The starting design was an 89-residue, three-helix minibinder modelled against a putative transglycosylase from a viral metagenome, possibly one domain of that protein.

Target sequence: MDGRIKIVFILGIAFAAYKVSRASAYENVRAVIDVAKANHPIVSDIPSGLVLGLILQESGGNPNATGAAGEYGLMQIMPGTWDYVTGKYGLNYAGLQYESYQNVVVGMYYLVDVRNDIDGFSWIDAIQAYNLGASGFKQGRRNWPYFFGVIKKWIMA

Starting design: MSEEEFYSPEERRAIKEAELRARARAFAYSFGIRDLEHLDRAFTEMLEDLREKFGGNEDMEEVIRQYEIYKEVVSEVLEKKKKEAEEEE

The binder lay against a largely hydrophobic, helical surface. Its first helix met target Ile151, Trp154, Ile155 and Met156, its second ran across Phe121, Ser122, Ile124 and Phe148, and its third reached Ile155. All structures and outcomes described here are computed predictions, untested by experiment. Each step was built on, and compared with, the best design so far, called the incumbent.

## Step 1: position 43

The first replacement was phenylalanine 43 to leucine, where the ring had rested on target Phe148. Predicted binding was greatly reduced. No reliable pose emerged, suggesting that leucine could not supply the aromatic contact.

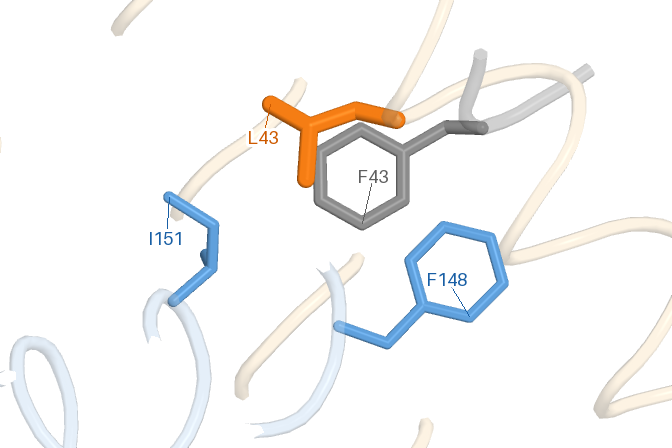
Phenylalanine 43 to leucine near target Phe148 and Ile151, with the old side chain gray, the new one orange and target residues blue. Each close-up shows one of several predicted models, with close polar atoms joined by dashes; some don't hold up in repeat predictions, and the text doesn't count them.

## Step 2: positions 46 and 67

Methionine 46 to phenylalanine was paired with tyrosine 67 to leucine. Met46 had contacted target Phe148, while Tyr67 grazed Phe148 and Lys152. The variant ranked lower and could not be placed with confidence. Either replacement may have disturbed the fit around Phe148.

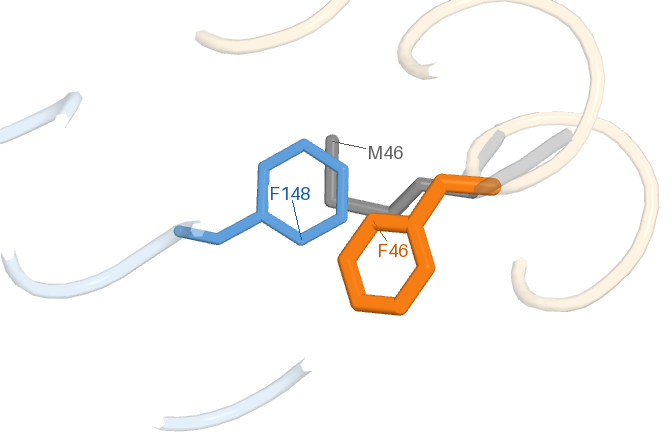
Methionine 46 to phenylalanine beside target Phe148, overlaid on the earlier pose.

## Step 3: positions 35 and 42

This step combined aspartate 35 to glycine with alanine 42 to methionine. Asp35 had hydrogen-bonded to target Ser122 and touched Ile124; Ala42 brushed Trp144, Phe147 and Phe148. Predicted binding fell sharply, leaving the pose uncertain. Glycine removes the bonding side chain and tends to destabilize helices, although methionine may also have contributed.

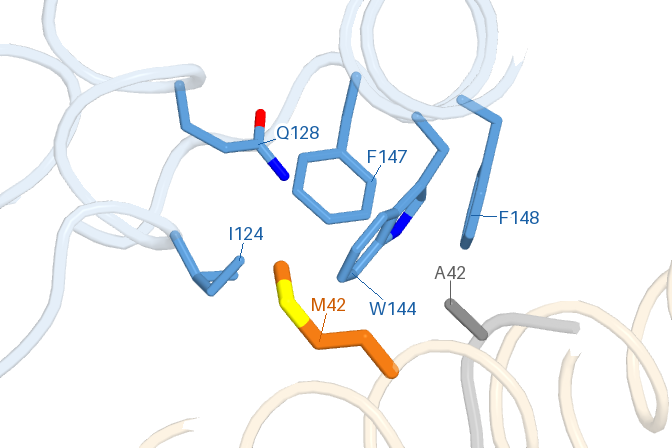
Alanine 42 to methionine among target Ile124, Trp144, Phe147 and Phe148.

## Step 4: position 57

The replacement asparagine 57 to phenylalanine altered a loop residue with no lasting target contact. The design ranked lower. Phenylalanine also stayed clear of the target, so the contacts offered no explanation.

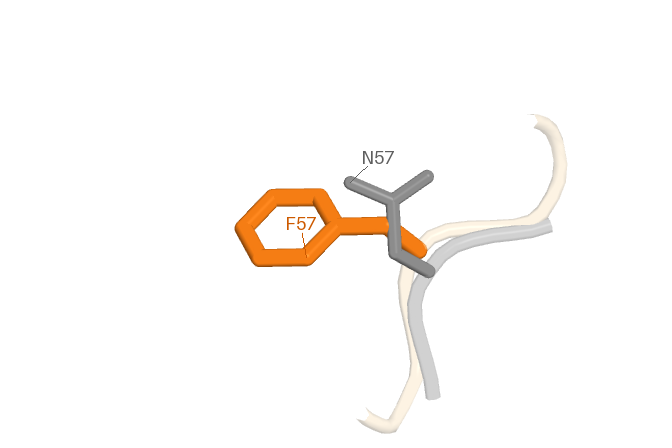
Asparagine 57 to phenylalanine, with the old binder overlaid on the new pose and no target residue nearby.

## Step 5: positions 23 and 42

Arginine 23 to valine accompanied alanine 42 to tryptophan. Arg23 had lain against target Met156 and hydrogen-bonded to its backbone, while Ala42 skimmed Trp144, Phe147 and Phe148. The pair ranked far lower and gave no dependable pose. The missing hydrogen bond, crowding by tryptophan, or both could have been responsible.

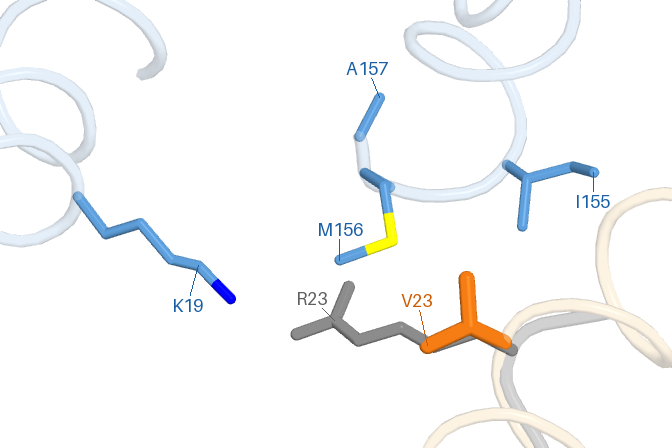
Arginine 23 to valine near target Ile155, Met156 and Ala157, overlaid on the earlier pose.

## Step 6: position 35

Aspartate 35 to arginine reversed the charge of the residue contacting target Ser122 and Ile124. A large reduction in predicted binding followed, with no clear placement. As with glycine, the loss of a short hydrogen-bond acceptor beside Ser122 was a plausible cause.

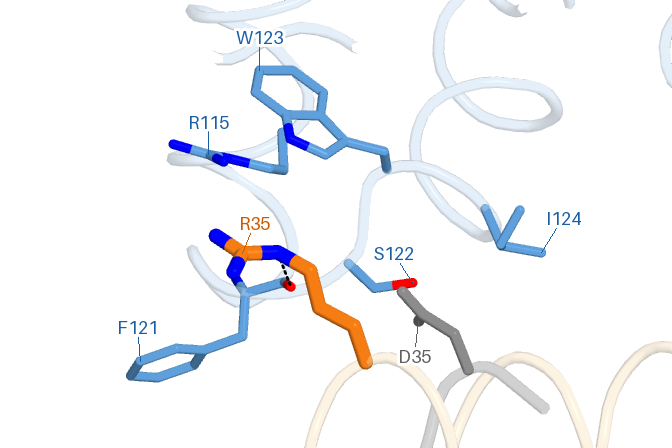
Aspartate 35 to arginine near target Arg115, Ser122 and Ile124.

## Step 7: positions 24 and 27

Alanine 24 to methionine came with phenylalanine 27 to isoleucine. Ala24 had only grazed target Ile155, whereas Phe27 covered Ile151, Trp154 and Ile155. Predicted binding was reduced, and the pose became unreliable. Branched isoleucine may have fitted this patch poorly, but its effect was not isolated.

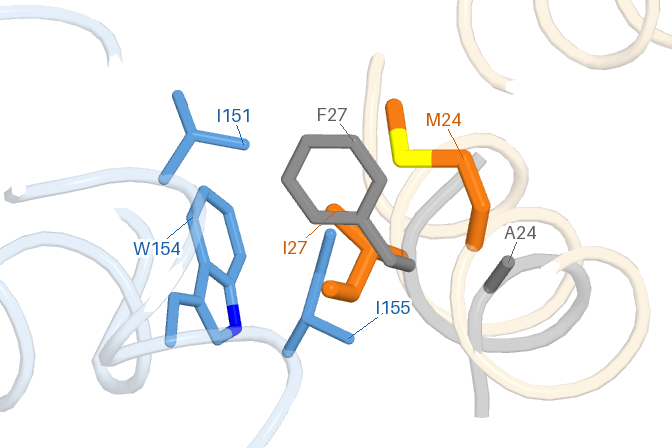
Phenylalanine 27 to isoleucine and alanine 24 to methionine facing target Ile151, Trp154 and Ile155.

## Step 8: position 24

Alanine 24 to tryptophan enlarged a side chain at the edge of target Ile155. Predicted binding was essentially unchanged, and the starting design remained the incumbent. Trp24 reached target Phe148, Ile151 and Ile155, and in a shifted pose binder Glu45 met Trp144. However, Arg23 lost both its contacts with target Met156, and Phe27 left Ile151, so gains and losses apparently cancelled.

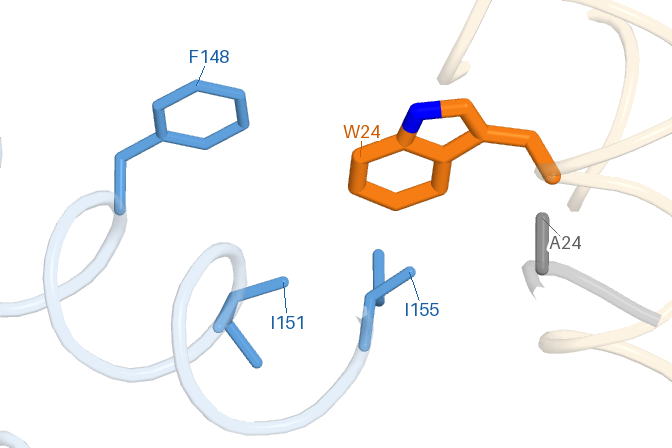
Alanine 24 to tryptophan beside target Phe148, Ile151 and Ile155.

## Step 9: positions 43 and 59

Phenylalanine 43 to asparagine was tested with aspartate 59 to asparagine. Only Phe43 had a steady target partner, Phe148. The result ranked lower and lacked a trustworthy pose. A small polar group probably suited this aromatic surface badly, though the second replacement could not be discounted.

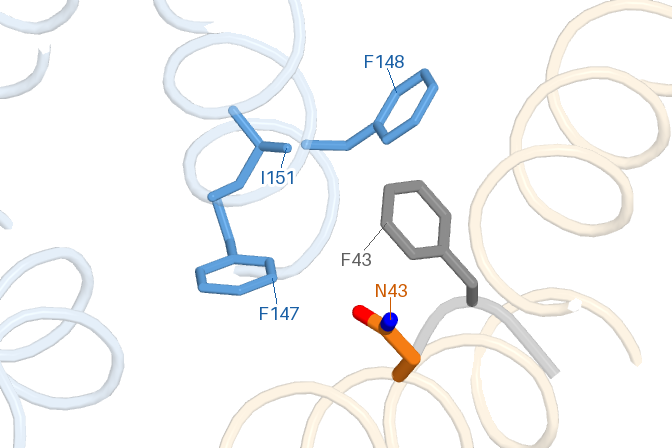
Phenylalanine 43 to asparagine near target Phe147, Phe148 and Ile151.

## Step 10: positions 34 and 39

The replacements were arginine 34 to lysine and leucine 39 to valine, at residues lying on target Phe121 and Ile124, respectively. Predicted binding dropped steeply, and no convincing pose was found. Lysine lacks arginine's flat end group and valine is shorter than leucine, so either could have loosened the packing.

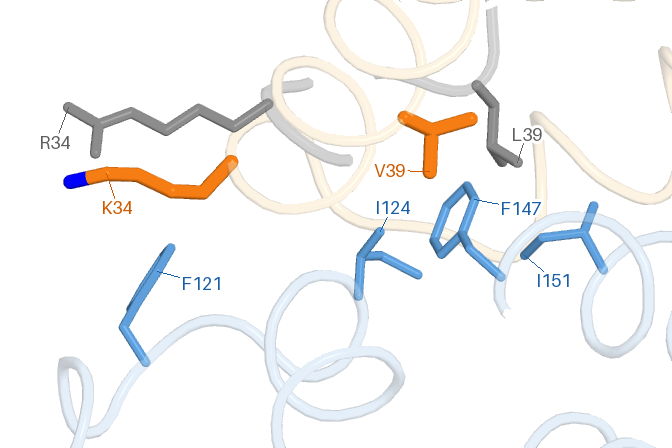
Leucine 39 to valine and arginine 34 to lysine near target Phe121, Ile124 and Phe147.

## Step 11: position 27

Phenylalanine 27 to methionine exchanged the ring covering target Ile151, Trp154 and Ile155 for a flexible chain. Predicted binding was greatly improved, and this variant became the incumbent.

Met27 kept Trp154 and Ile155 but gave up Ile151. As the pose shifted, binder Arg23 traded packing on target Met156 for Ile155 and added a hydrogen bond to the Ala157 backbone, while binder Ser30 reached target Pro47. A slender, unbranched side chain may have let the helix settle in a way that phenylalanine and isoleucine did not.

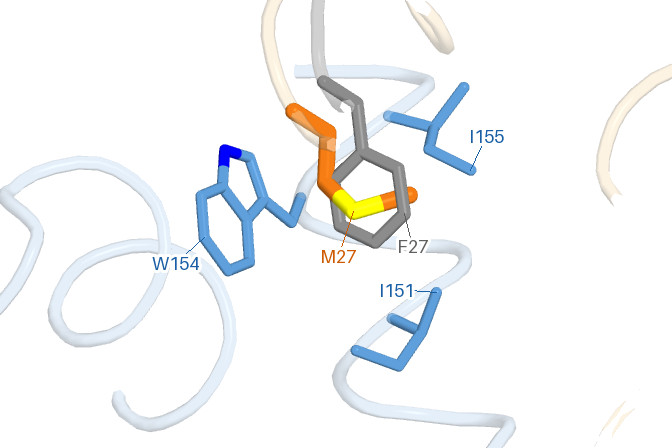
Phenylalanine 27 to methionine beside target Ile151, Trp154 and Ile155.

## Step 12: positions 42 and 46

Alanine 42 to isoleucine was combined with methionine 46 to leucine. In the incumbent, Ala42 contacted target Trp144 and Phe148, and Met46 contacted Phe148. The pair ranked higher, and both replacements were carried forward.

Ile42 added target Phe147 to its partners, Leu46 retained Phe148, and binder Tyr67 now rested on Phe148 too. Fuller hydrophobic packing around these rings probably helped, although neither replacement could be credited alone.

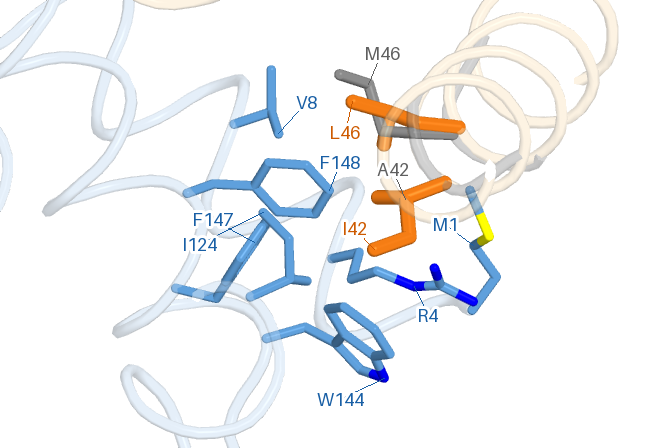
Alanine 42 to isoleucine and methionine 46 to leucine near target Trp144, Phe147 and Phe148, with the old binder overlaid on the new pose.

## Step 13: positions 43 and 59

Phenylalanine 43 to tryptophan was joined by aspartate 59 to valine. Phe43 had sat on target Phe148, and Asp59 had no stable partner. Predicted binding was reduced. The pose moved, Trp43 met target Ile151 instead, and Tyr67 also lost Phe148; Val59 made no steady contact. The larger ring may have outgrown the site.

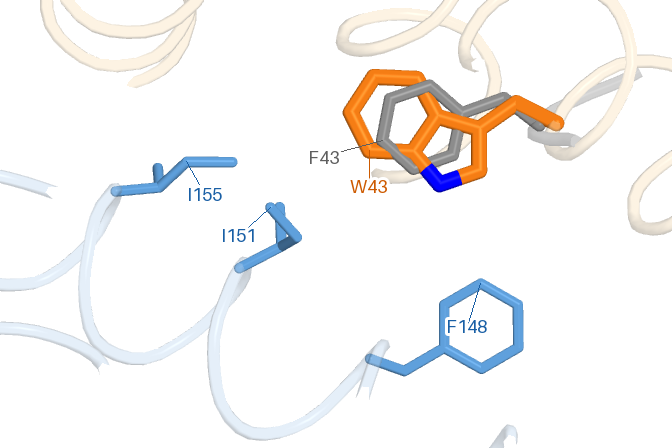
Phenylalanine 43 to tryptophan near target Phe148, Ile151 and Ile155.

## Step 14: position 31

Phenylalanine 31 to tyrosine added a hydroxyl to a loop residue nestled against target Trp123, Ile124 and Trp154. The variant ranked far lower, with its placement unresolved. This hydrophobic niche probably offered the hydroxyl too little room or no bonding partner.

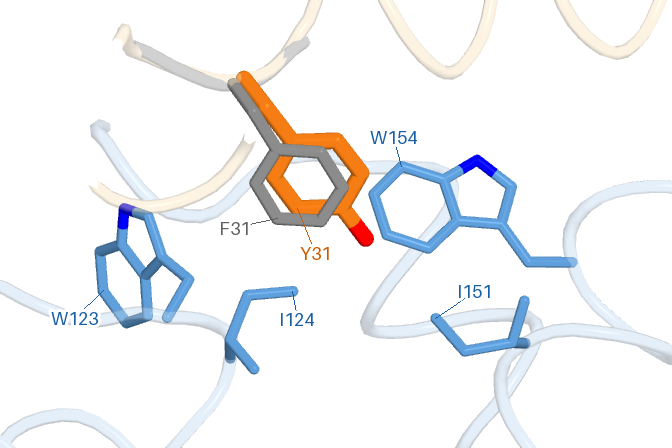
Phenylalanine 31 to tyrosine among target Trp123, Ile124 and Trp154, overlaid on the earlier pose.

## Step 15: positions 43 and 70

This step paired phenylalanine 43 to alanine with tyrosine 70 to tryptophan. Phe43 had contacted target Phe148, and Tyr70 lay on Lys152 and Ile155. Predicted binding was much reduced. In the altered pose, Trp70 touched target Phe148, Ile151 and Ile155, but Ala43 had no steady partner and Tyr67 left Phe148. Tryptophan apparently could not make up for the missing ring.

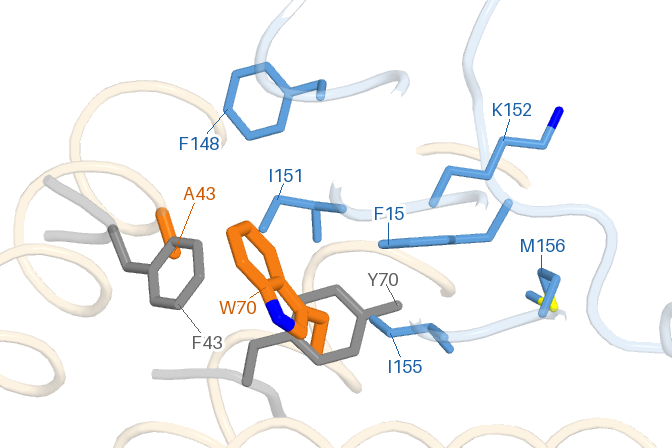
Tyrosine 70 to tryptophan and phenylalanine 43 to alanine near target Phe148, Ile151, Lys152 and Ile155.

## Step 16: position 42

Isoleucine 42 to phenylalanine placed a ring where isoleucine had met target Trp144, Phe147 and Phe148. The design ranked far below the incumbent and had no well-defined pose. Together with the methionine and tryptophan variants, this suggested room for only a compact side chain.

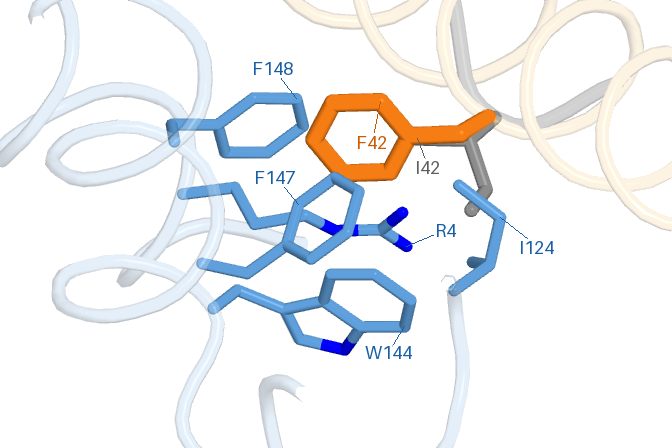
Isoleucine 42 to phenylalanine near target Trp144, Phe147 and Phe148, overlaid on the earlier pose.

## Step 17: positions 26 and 46

Alanine 26 to arginine accompanied leucine 46 to glutamate. Ala26 had no persistent target contact, while Leu46 touched Phe148. Predicted binding was improved, and both replacements entered the incumbent.

The pose shifted, with Glu46 still against target Phe148 and Arg26 still without a steady partner. The contacts did not explain the gain. Attraction between glutamate and nearby target Arg4 was conceivable, but no such bond was seen.

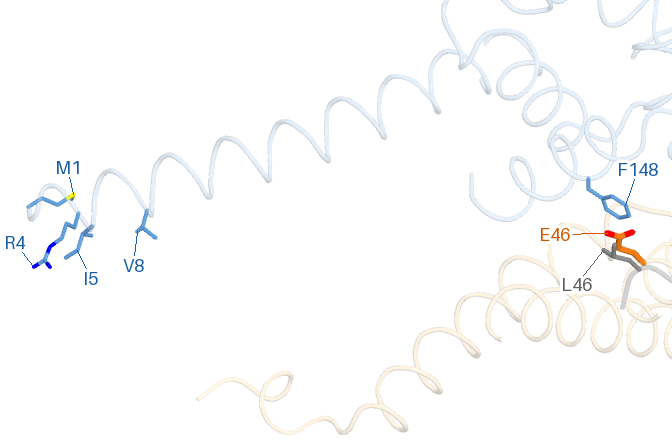
Leucine 46 to glutamate near target Met1, Arg4 and Phe148.

## Step 18: positions 22 and 54

Alanine 22 to isoleucine and phenylalanine 54 to tyrosine changed two residues without regular target contacts. The ranking stayed about level, and the incumbent was retained. Ile22 reached target Phe15 while Tyr54 found no partner, suggesting that this peripheral contact added little.

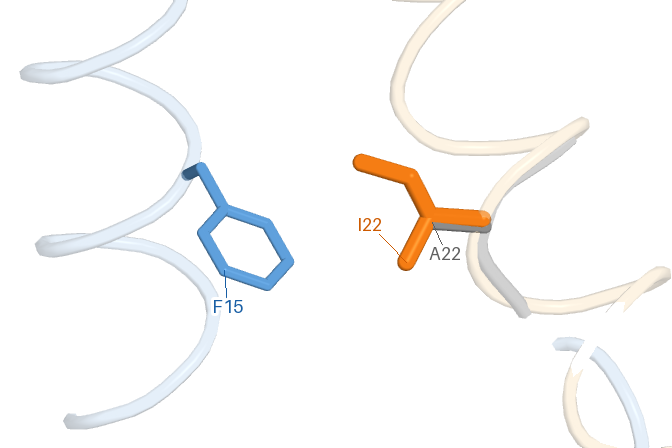
Alanine 22 to isoleucine beside target Phe15, with the old binder overlaid on the new pose.

## The resulting design and its interface

The best design came from step 17 and differed from the start at Arg26, Met27, Ile42 and Glu46. It ranked far higher than the starting design, with a confidently predicted interface.

Final design: MSEEEFYSPEERRAIKEAELRARARRMAYSFGIRDLEHLDRIFTEELEDLREKFGGNEDMEEVIRQYEIYKEVVSEVLEKKKKEAEEEE

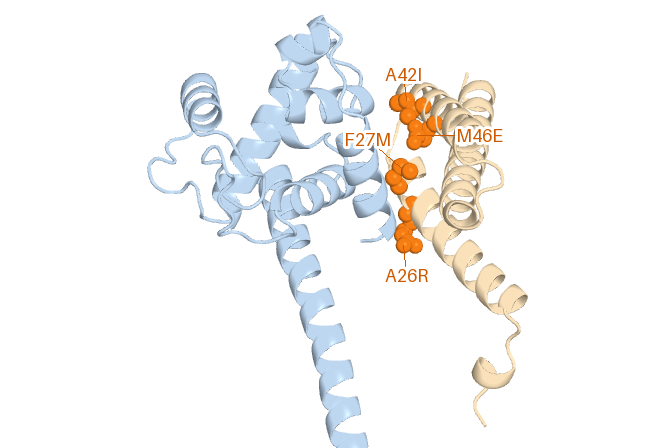
The whole final complex, with the target pale blue, the binder pale orange and side chains differing from the start as orange spheres.

The predictions favored a binder fitted closely to the target's aromatic surface. Flexible methionine at 27, against target Trp154 and Ile155, gave the clearest gain. Phenylalanine was preferred at 31, beside Trp123, Ile124 and Trp154, and at 43, on Phe148. Compact isoleucine suited position 42 against Trp144, Phe147 and Phe148, whereas 46 tolerated either an aliphatic chain or glutamate.

They also favored a short acceptor, Asp35, bonded to target Ser122 and the Trp123 backbone. Binder Arg23, bonded to the Met156 and Ala157 backbone, appeared worth keeping, as did Arg34, Leu39, Tyr67 and Tyr70, although these were only replaced in pairs. The predictions argued against a hydroxyl at 31, a positive charge at 35, rings at 42, and any of the smaller or larger side chains tried at 43.